Researcher: The target is a bacterial tRNA-specific adenosine deaminase, with this sequence: MRASWDEYFMQIAEIVKTRSTCLRRQVGAVIVKDNRIITTGYNGAPSGLKHCTELGGCERERLGVPSGQRHELCRALHAEQNAIIQAAKLGISTDGGTIYITLQPCVICSKMLINAGIKRIVHKGEYPDELSQKILAEAEIEITVMPD

The starting design is an 84-residue minibinder: GFEEEMEELYSEAERKVEEYAEENDVDEADADELLDQLKFMRKNWKKLANAPGFEDDSPQAKRYKDESAEIADFALRKFREEHQ

How does it sit?

Modeller: All structures and binding outcomes here are computed, not measured. The binder lies against the target with its second and third helices. On helix 2, D36 forms a salt bridge with target R36, F40 covers the target strand from R36 to I38, N44 hydrogen-bonds to that strand's backbone, and L48 meets target L90. On helix 3, F74 nestles among target Y8, Q11, I12 and I15, with I71 against target I12. Binder E67 hydrogen-bonds to target T40, and E70 pairs with target R19.

Researcher: Does E70A/F74A/E82Q do anything to binding at all?

Modeller: Yes, it greatly weakens predicted binding, and no reliable pose emerges. Alanine can replace neither F74's broad ring nor E70's charge, and Q82 cannot keep E82's salt bridge to target R2. Any of these could matter. The starting design remains the parent.

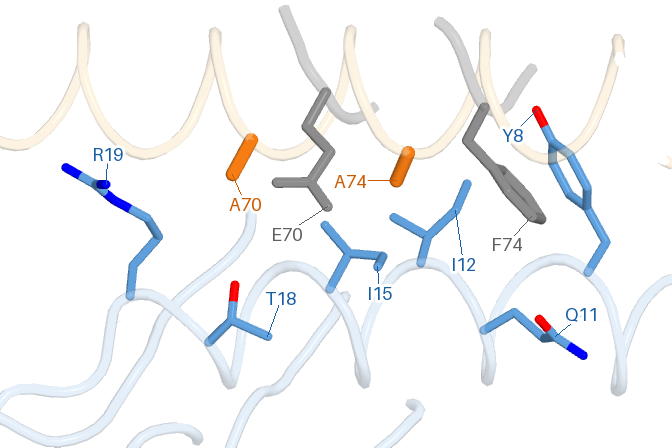
F74A and E70A near target Y8, I12, I15 and R19, with old side chains gray, new ones orange and target residues blue. Dashes in these pictures mark polar contacts in a single prediction; the text goes by what most predictions agree on, which may be fewer bonds.

Researcher: What happens to affinity with L48I/R63D/Y64L?

Modeller: Predicted affinity rises, and this candidate becomes the parent. On helix 3, R63 hydrogen-bonds to target Y42 and H51. D63 keeps the Y42 bond and adds a salt bridge to target R19, as does binder D66. Replacing a positive charge with a negative one beside that arginine plausibly helps, though the mutations aren't separated. I48 still meets target L90, while L64 loses the tyrosine's faint contact with target Q86.

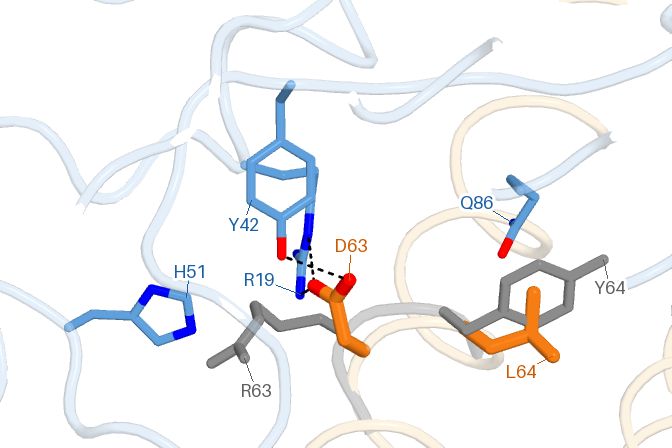
R63D and Y64L with target R19, Y42, H51 and Q86.

Researcher: Would I regret ordering I48M/P59E/D66E?

Modeller: No, it is predicted to improve binding, so it becomes the parent. M48 keeps the greasy contact with target L90, and the longer E66 keeps the bridge to target R19. Early in helix 3, E59 hydrogen-bonds to target H51 where proline makes no lasting contact, although it sits near the like charge of target E54. Credit could lie with any of them.

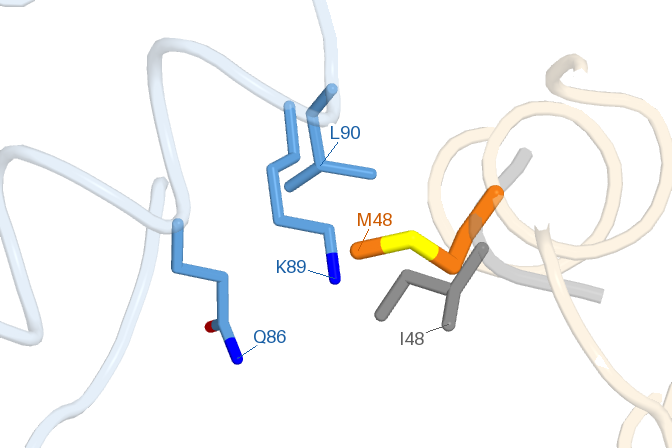
I48M beside target Q86, K89 and L90.

Researcher: Does K47R/F74Q/K78Q change binding?

Modeller: Yes, modelled binding is far weaker. Of F74's target partners, Q74 keeps only I15, suggesting that a polar amide fills this largely hydrophobic patch poorly. Q78 still touches target Y8. R47 trades the lysine's hydrogen bond to the target L90 backbone for contact with L90 and I92.

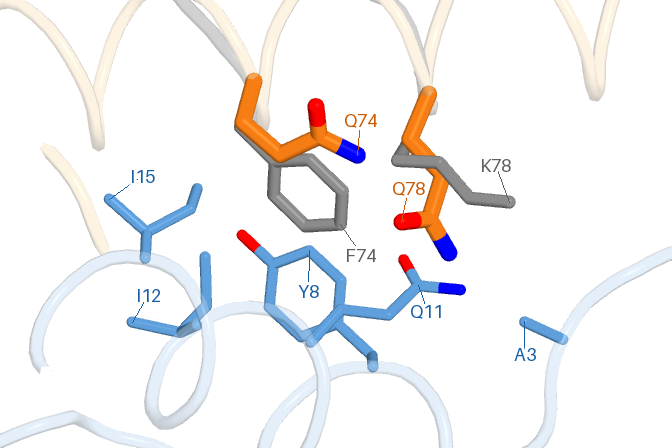
F74Q and K78Q with target Y8, Q11, I12 and I15.

Researcher: Where does affinity go with M41Q/M48K/E67S?

Modeller: It falls sharply in the prediction. The parent's E67 lies against target V16, R19 and T40 and hydrogen-bonds to T40. Serine seems too short to hold any of that, and binder E70 also loses its R19 bridge. K48 puts a charge beside the hydrophobic target L90, another possible cost. Q41 retains methionine's contact with target I37 and adds a bond to its backbone.

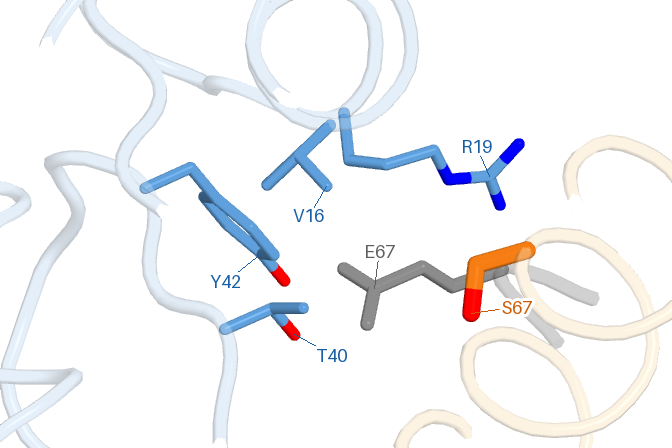
E67S with target V16, R19, T40 and Y42.

Researcher: Is E59S/F74M/A75G an order I'd regret?

Modeller: Probably; predicted binding is much worse, with no trustworthy placement. Methionine is hydrophobic but lacks F74's flat ring. Glycine may loosen helix 3 where A75 grazes target Y8, and serine may not reach target H51 as E59 does. Without a pose, these are only possibilities.

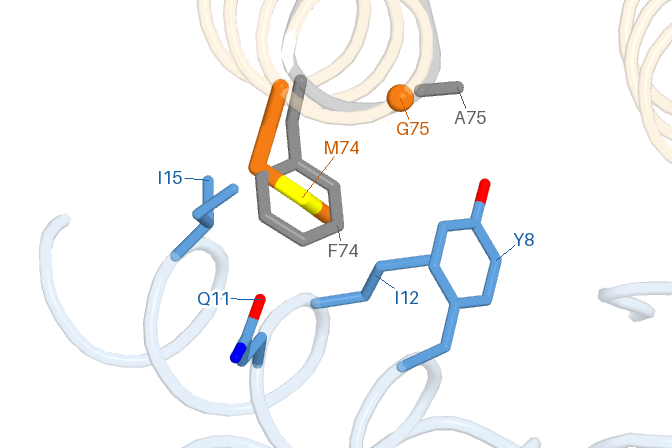
F74M and A75G near target Y8, Q11, I12 and I15.

Researcher: Does K47M/E59K/D63P affect binding?

Modeller: Yes, it is expected to weaken it greatly. P63 gives up the aspartate's bridge to target R19 and bond to target Y42, and proline can distort a helix. K59 swaps the bond to target H51 for a salt bridge with target E54, so an attractive new pair doesn't rescue this combination. M47 touches target L90 but loses the backbone bond.

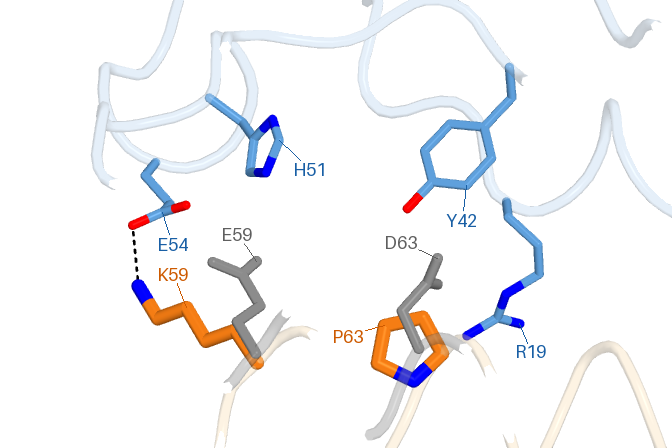
D63P and E59K with target R19, Y42, H51 and E54.

Researcher: What does M48H/L64E/E67S do to affinity?

Modeller: Computed affinity drops steeply. S67 only grazes target V16 and R19, and binder E70 loses its hold on target I15 and R19. H48 still meets target L90, and E64, like leucine, hardly reaches target Q86. Both E67S candidates lose the E70 bridge, hinting that E67 supports its neighbour.

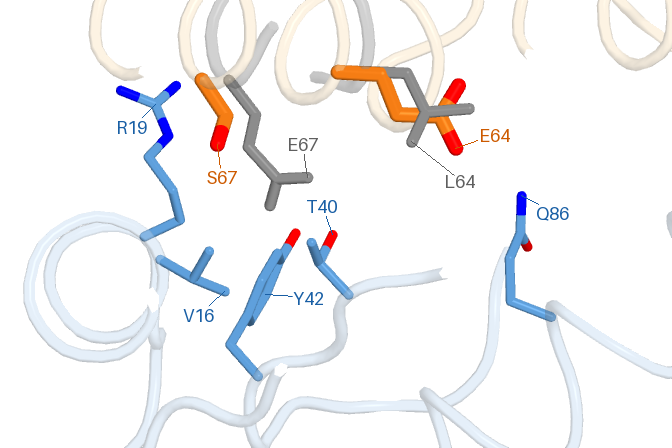
E67S and L64E with target V16, R19, T40, Y42 and Q86.

Researcher: Would ordering K47R/A51S/E59D be a mistake?

Modeller: Not really; predicted binding is about unchanged, and the parent stays. R47 only skims target L90 and I92, losing the backbone bond. S51, in the binder's loop, drops alanine's faint contact with target K89, and D59 loses the bond to target H51. These contacts appear dispensable, which also makes K47R a less likely cause of the loss with K47R/F74Q/K78Q.

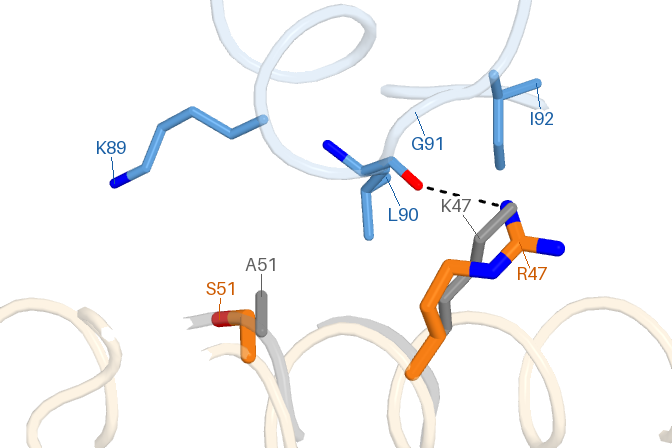
K47R and A51S beside target K89, L90 and I92.

Researcher: Does A51N/E59D/E67K alter binding?

Modeller: Yes, it is much weaker in the model. N51 gains a bond to the target K89 backbone, and D59 sits near target E54 without bonding to H51. K67 still reaches target V16 and T40 but leaves R19. Since E59D is tolerated in another combination, I suspect the positive charge near that arginine.

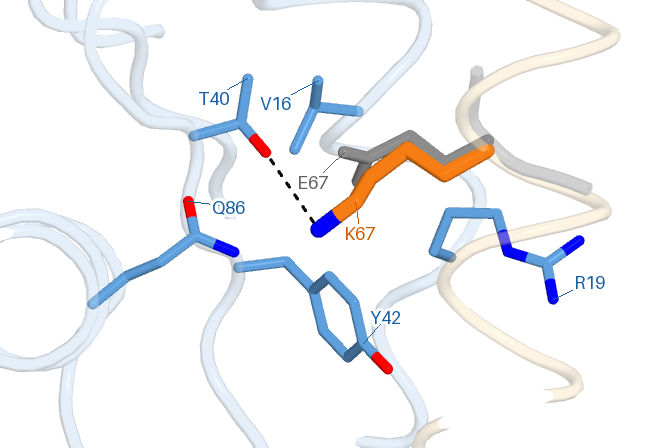
E67K with target V16, R19, T40 and Y42.

Researcher: How does affinity respond to D36F/E70D/I71F?

Modeller: It is predicted to fall a long way, and the pose is uncertain. F36 cannot form the salt bridge with target R36. D70 shortens the reach toward target R19, and F71 may be too bulky where isoleucine fits against target I12.

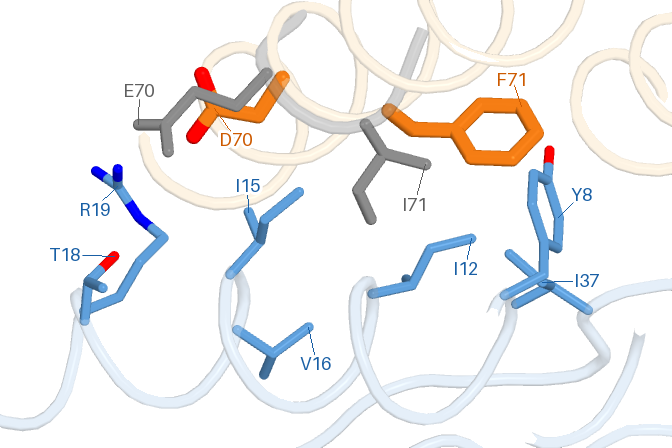
I71F and E70D, overlaid on the parent's pose, near target I12, I15 and R19.

Researcher: Would I be sorry to order D36E/M48K/I71L?

Modeller: Probably; binding is expected to be far worse, with no dependable pose. E36 keeps the charge facing target R36 and L71 keeps the greasiness facing target I12, but both change shape. K48 again brings a charge to target L90. The parent's contacts don't reveal which is responsible.

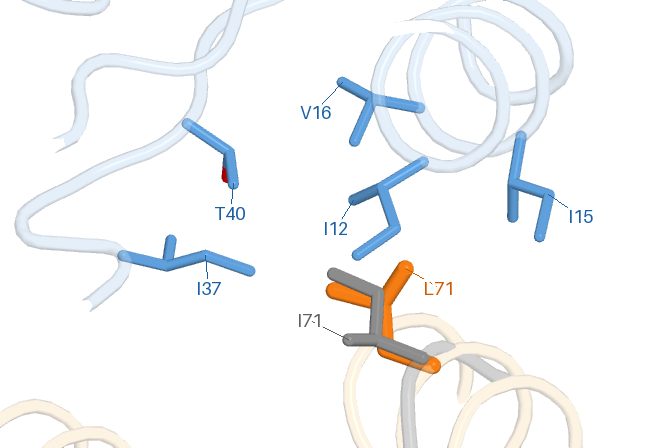
I71L near target I12, I15, V16 and I37.

Researcher: Does D63R/E67Q/E70Q make a difference to binding?

Modeller: Yes, it weakens predicted binding. The glutamines preserve much of the fit: Q67 bonds to target T40, and Q70 touches target I15 and bonds to R19. R63 bonds to R19's backbone but leaves target Y42. The salt bridges from 63 and 70 are gone, suggesting that hydrogen bonds don't fully replace negative charge here.

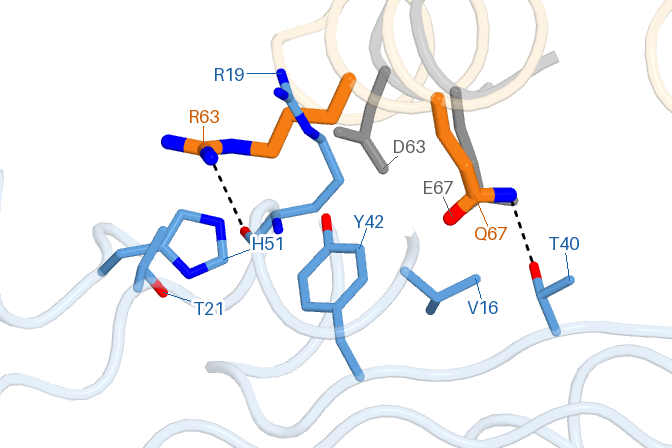
E67Q and D63R with target V16, R19, T40 and Y42.

Researcher: What happens to affinity with F40Y/E59N/E67W?

Modeller: Modelled affinity plunges, and the binder has no convincing placement. Y40 adds a hydroxyl where phenylalanine rests on target R36 and I38. W67 puts a bulky ring in the glutamate's place by target V16, R19 and T40. Either might fit badly. N59 changes the partner of target H51, a bond that seems expendable.

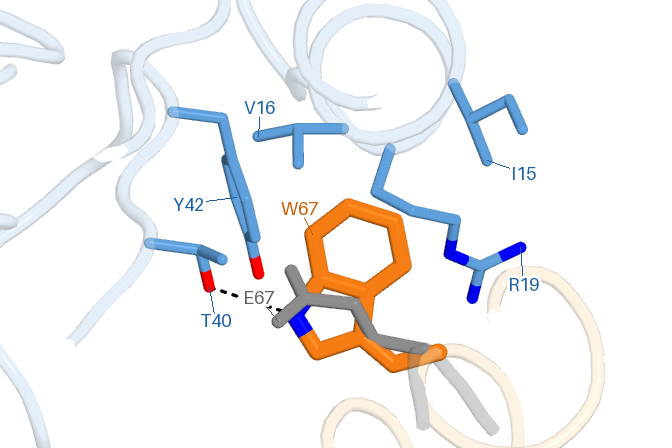
E67W near target V16, R19, T40 and Y42.

Researcher: Is Q37M/M41Y/D63Y something I'd regret?

Modeller: Probably; the prediction is far worse and gives no reliable pose. M37 lacks the amide that bonds to the target N35 backbone, Y41 may crowd target I37, and Y63 removes an acid from target R19. Their effects can't be separated.

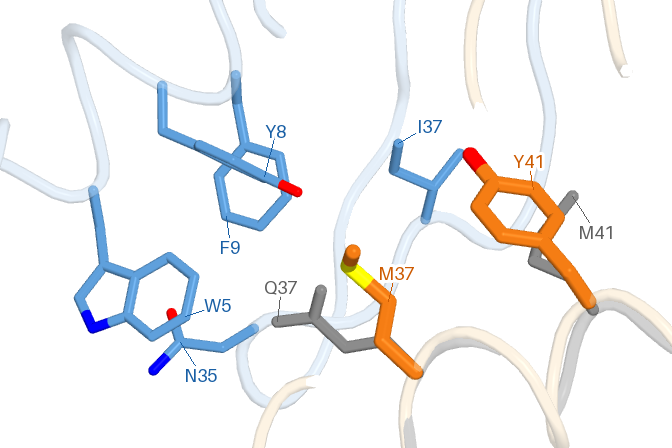
Q37M and M41Y near target W5, Y8, N35 and I37.

Researcher: Does N44L/E67K/A75G do anything to binding?

Modeller: Yes, computed binding weakens greatly, leaving the pose in doubt. N44 touches target I92 in the parent and bonds to the target strand in several related designs, which leucine's side chain cannot do. K67 again reverses the charge near target R19, and G75 may destabilize helix 3.

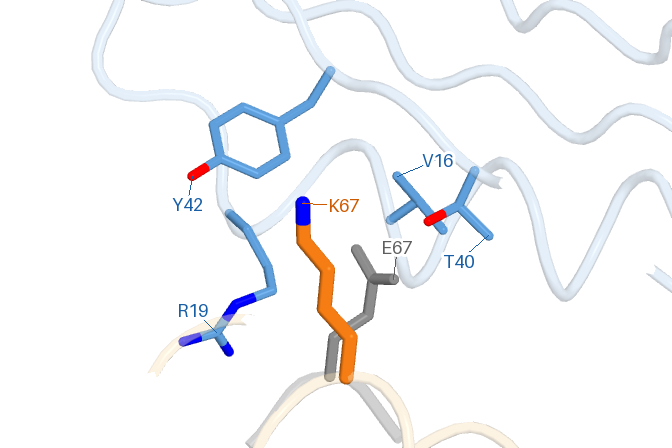
E67K, overlaid on the parent's pose, with target V16, R19, T40 and Y42.

Researcher: What becomes of affinity with S11D/A51L/A72I?

Modeller: Predicted affinity rises, making this the parent. L51 rests against target K89, which alanine hardly reaches, plausibly using the lysine's hydrocarbon stem. Binder N44 regains its bond to the target I38 backbone, and M48 adds contact with target Q86. Positions 11 on helix 1 and 72 on helix 3 make no lasting target contact before or after, but could help indirectly, so L51 can't take sole credit.

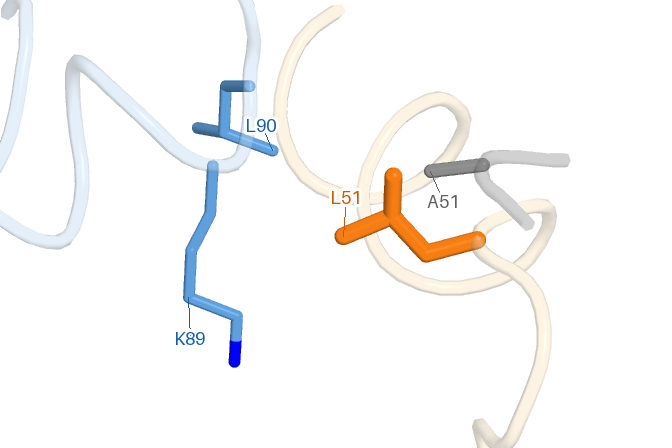
A51L beside target K89 and L90.

Researcher: Which design is best overall?

Modeller: That candidate, which carries S11D/L48M/A51L/P59E/R63D/Y64L/D66E/A72I relative to the start. It has far better predicted binding and a confidently modelled interface. Its sequence is: GFEEEMEELYDEAERKVEEYAEENDVDEADADELLDQLKFMRKNWKKMANLPGFEDDSEQAKDLKEESAEIIDFALRKFREEHQ

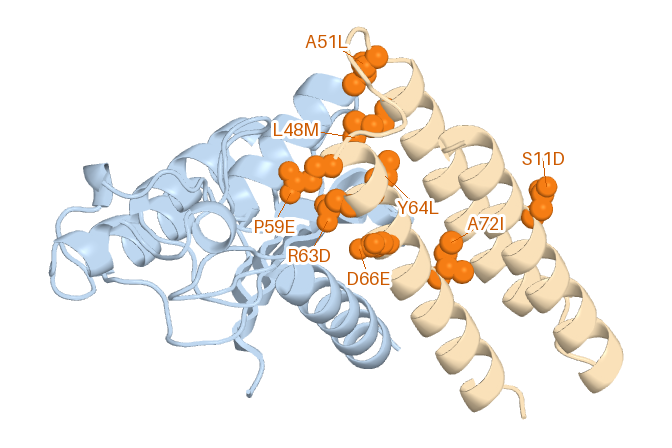
The final complex, with the target pale blue, the binder pale orange and side chains that differ from the start as orange spheres.

Researcher: So what does this target want from a binder?

Modeller: The predictions favor acids around target R19: binder D63, E66 and E70 for salt bridges, and E67 alongside, bonding to target T40. They favor F74 and I71 against the target helix bearing Y8, I12 and I15. Along helix 2, they favor keeping D36 opposite target R36, F40 over the strand, and the amides of Q37 and N44 for backbone bonds. Hydrophobic M48 and L51 suit target L90 and K89, while binder positions 47 and 59 look more forgiving.

They disfavor replacing F74, losing negative charge near target R19, putting serine, lysine or tryptophan at 67 or lysine at 48, and introducing glycine or proline within helix 3. Because the mutations come in groups, each preference is an inference.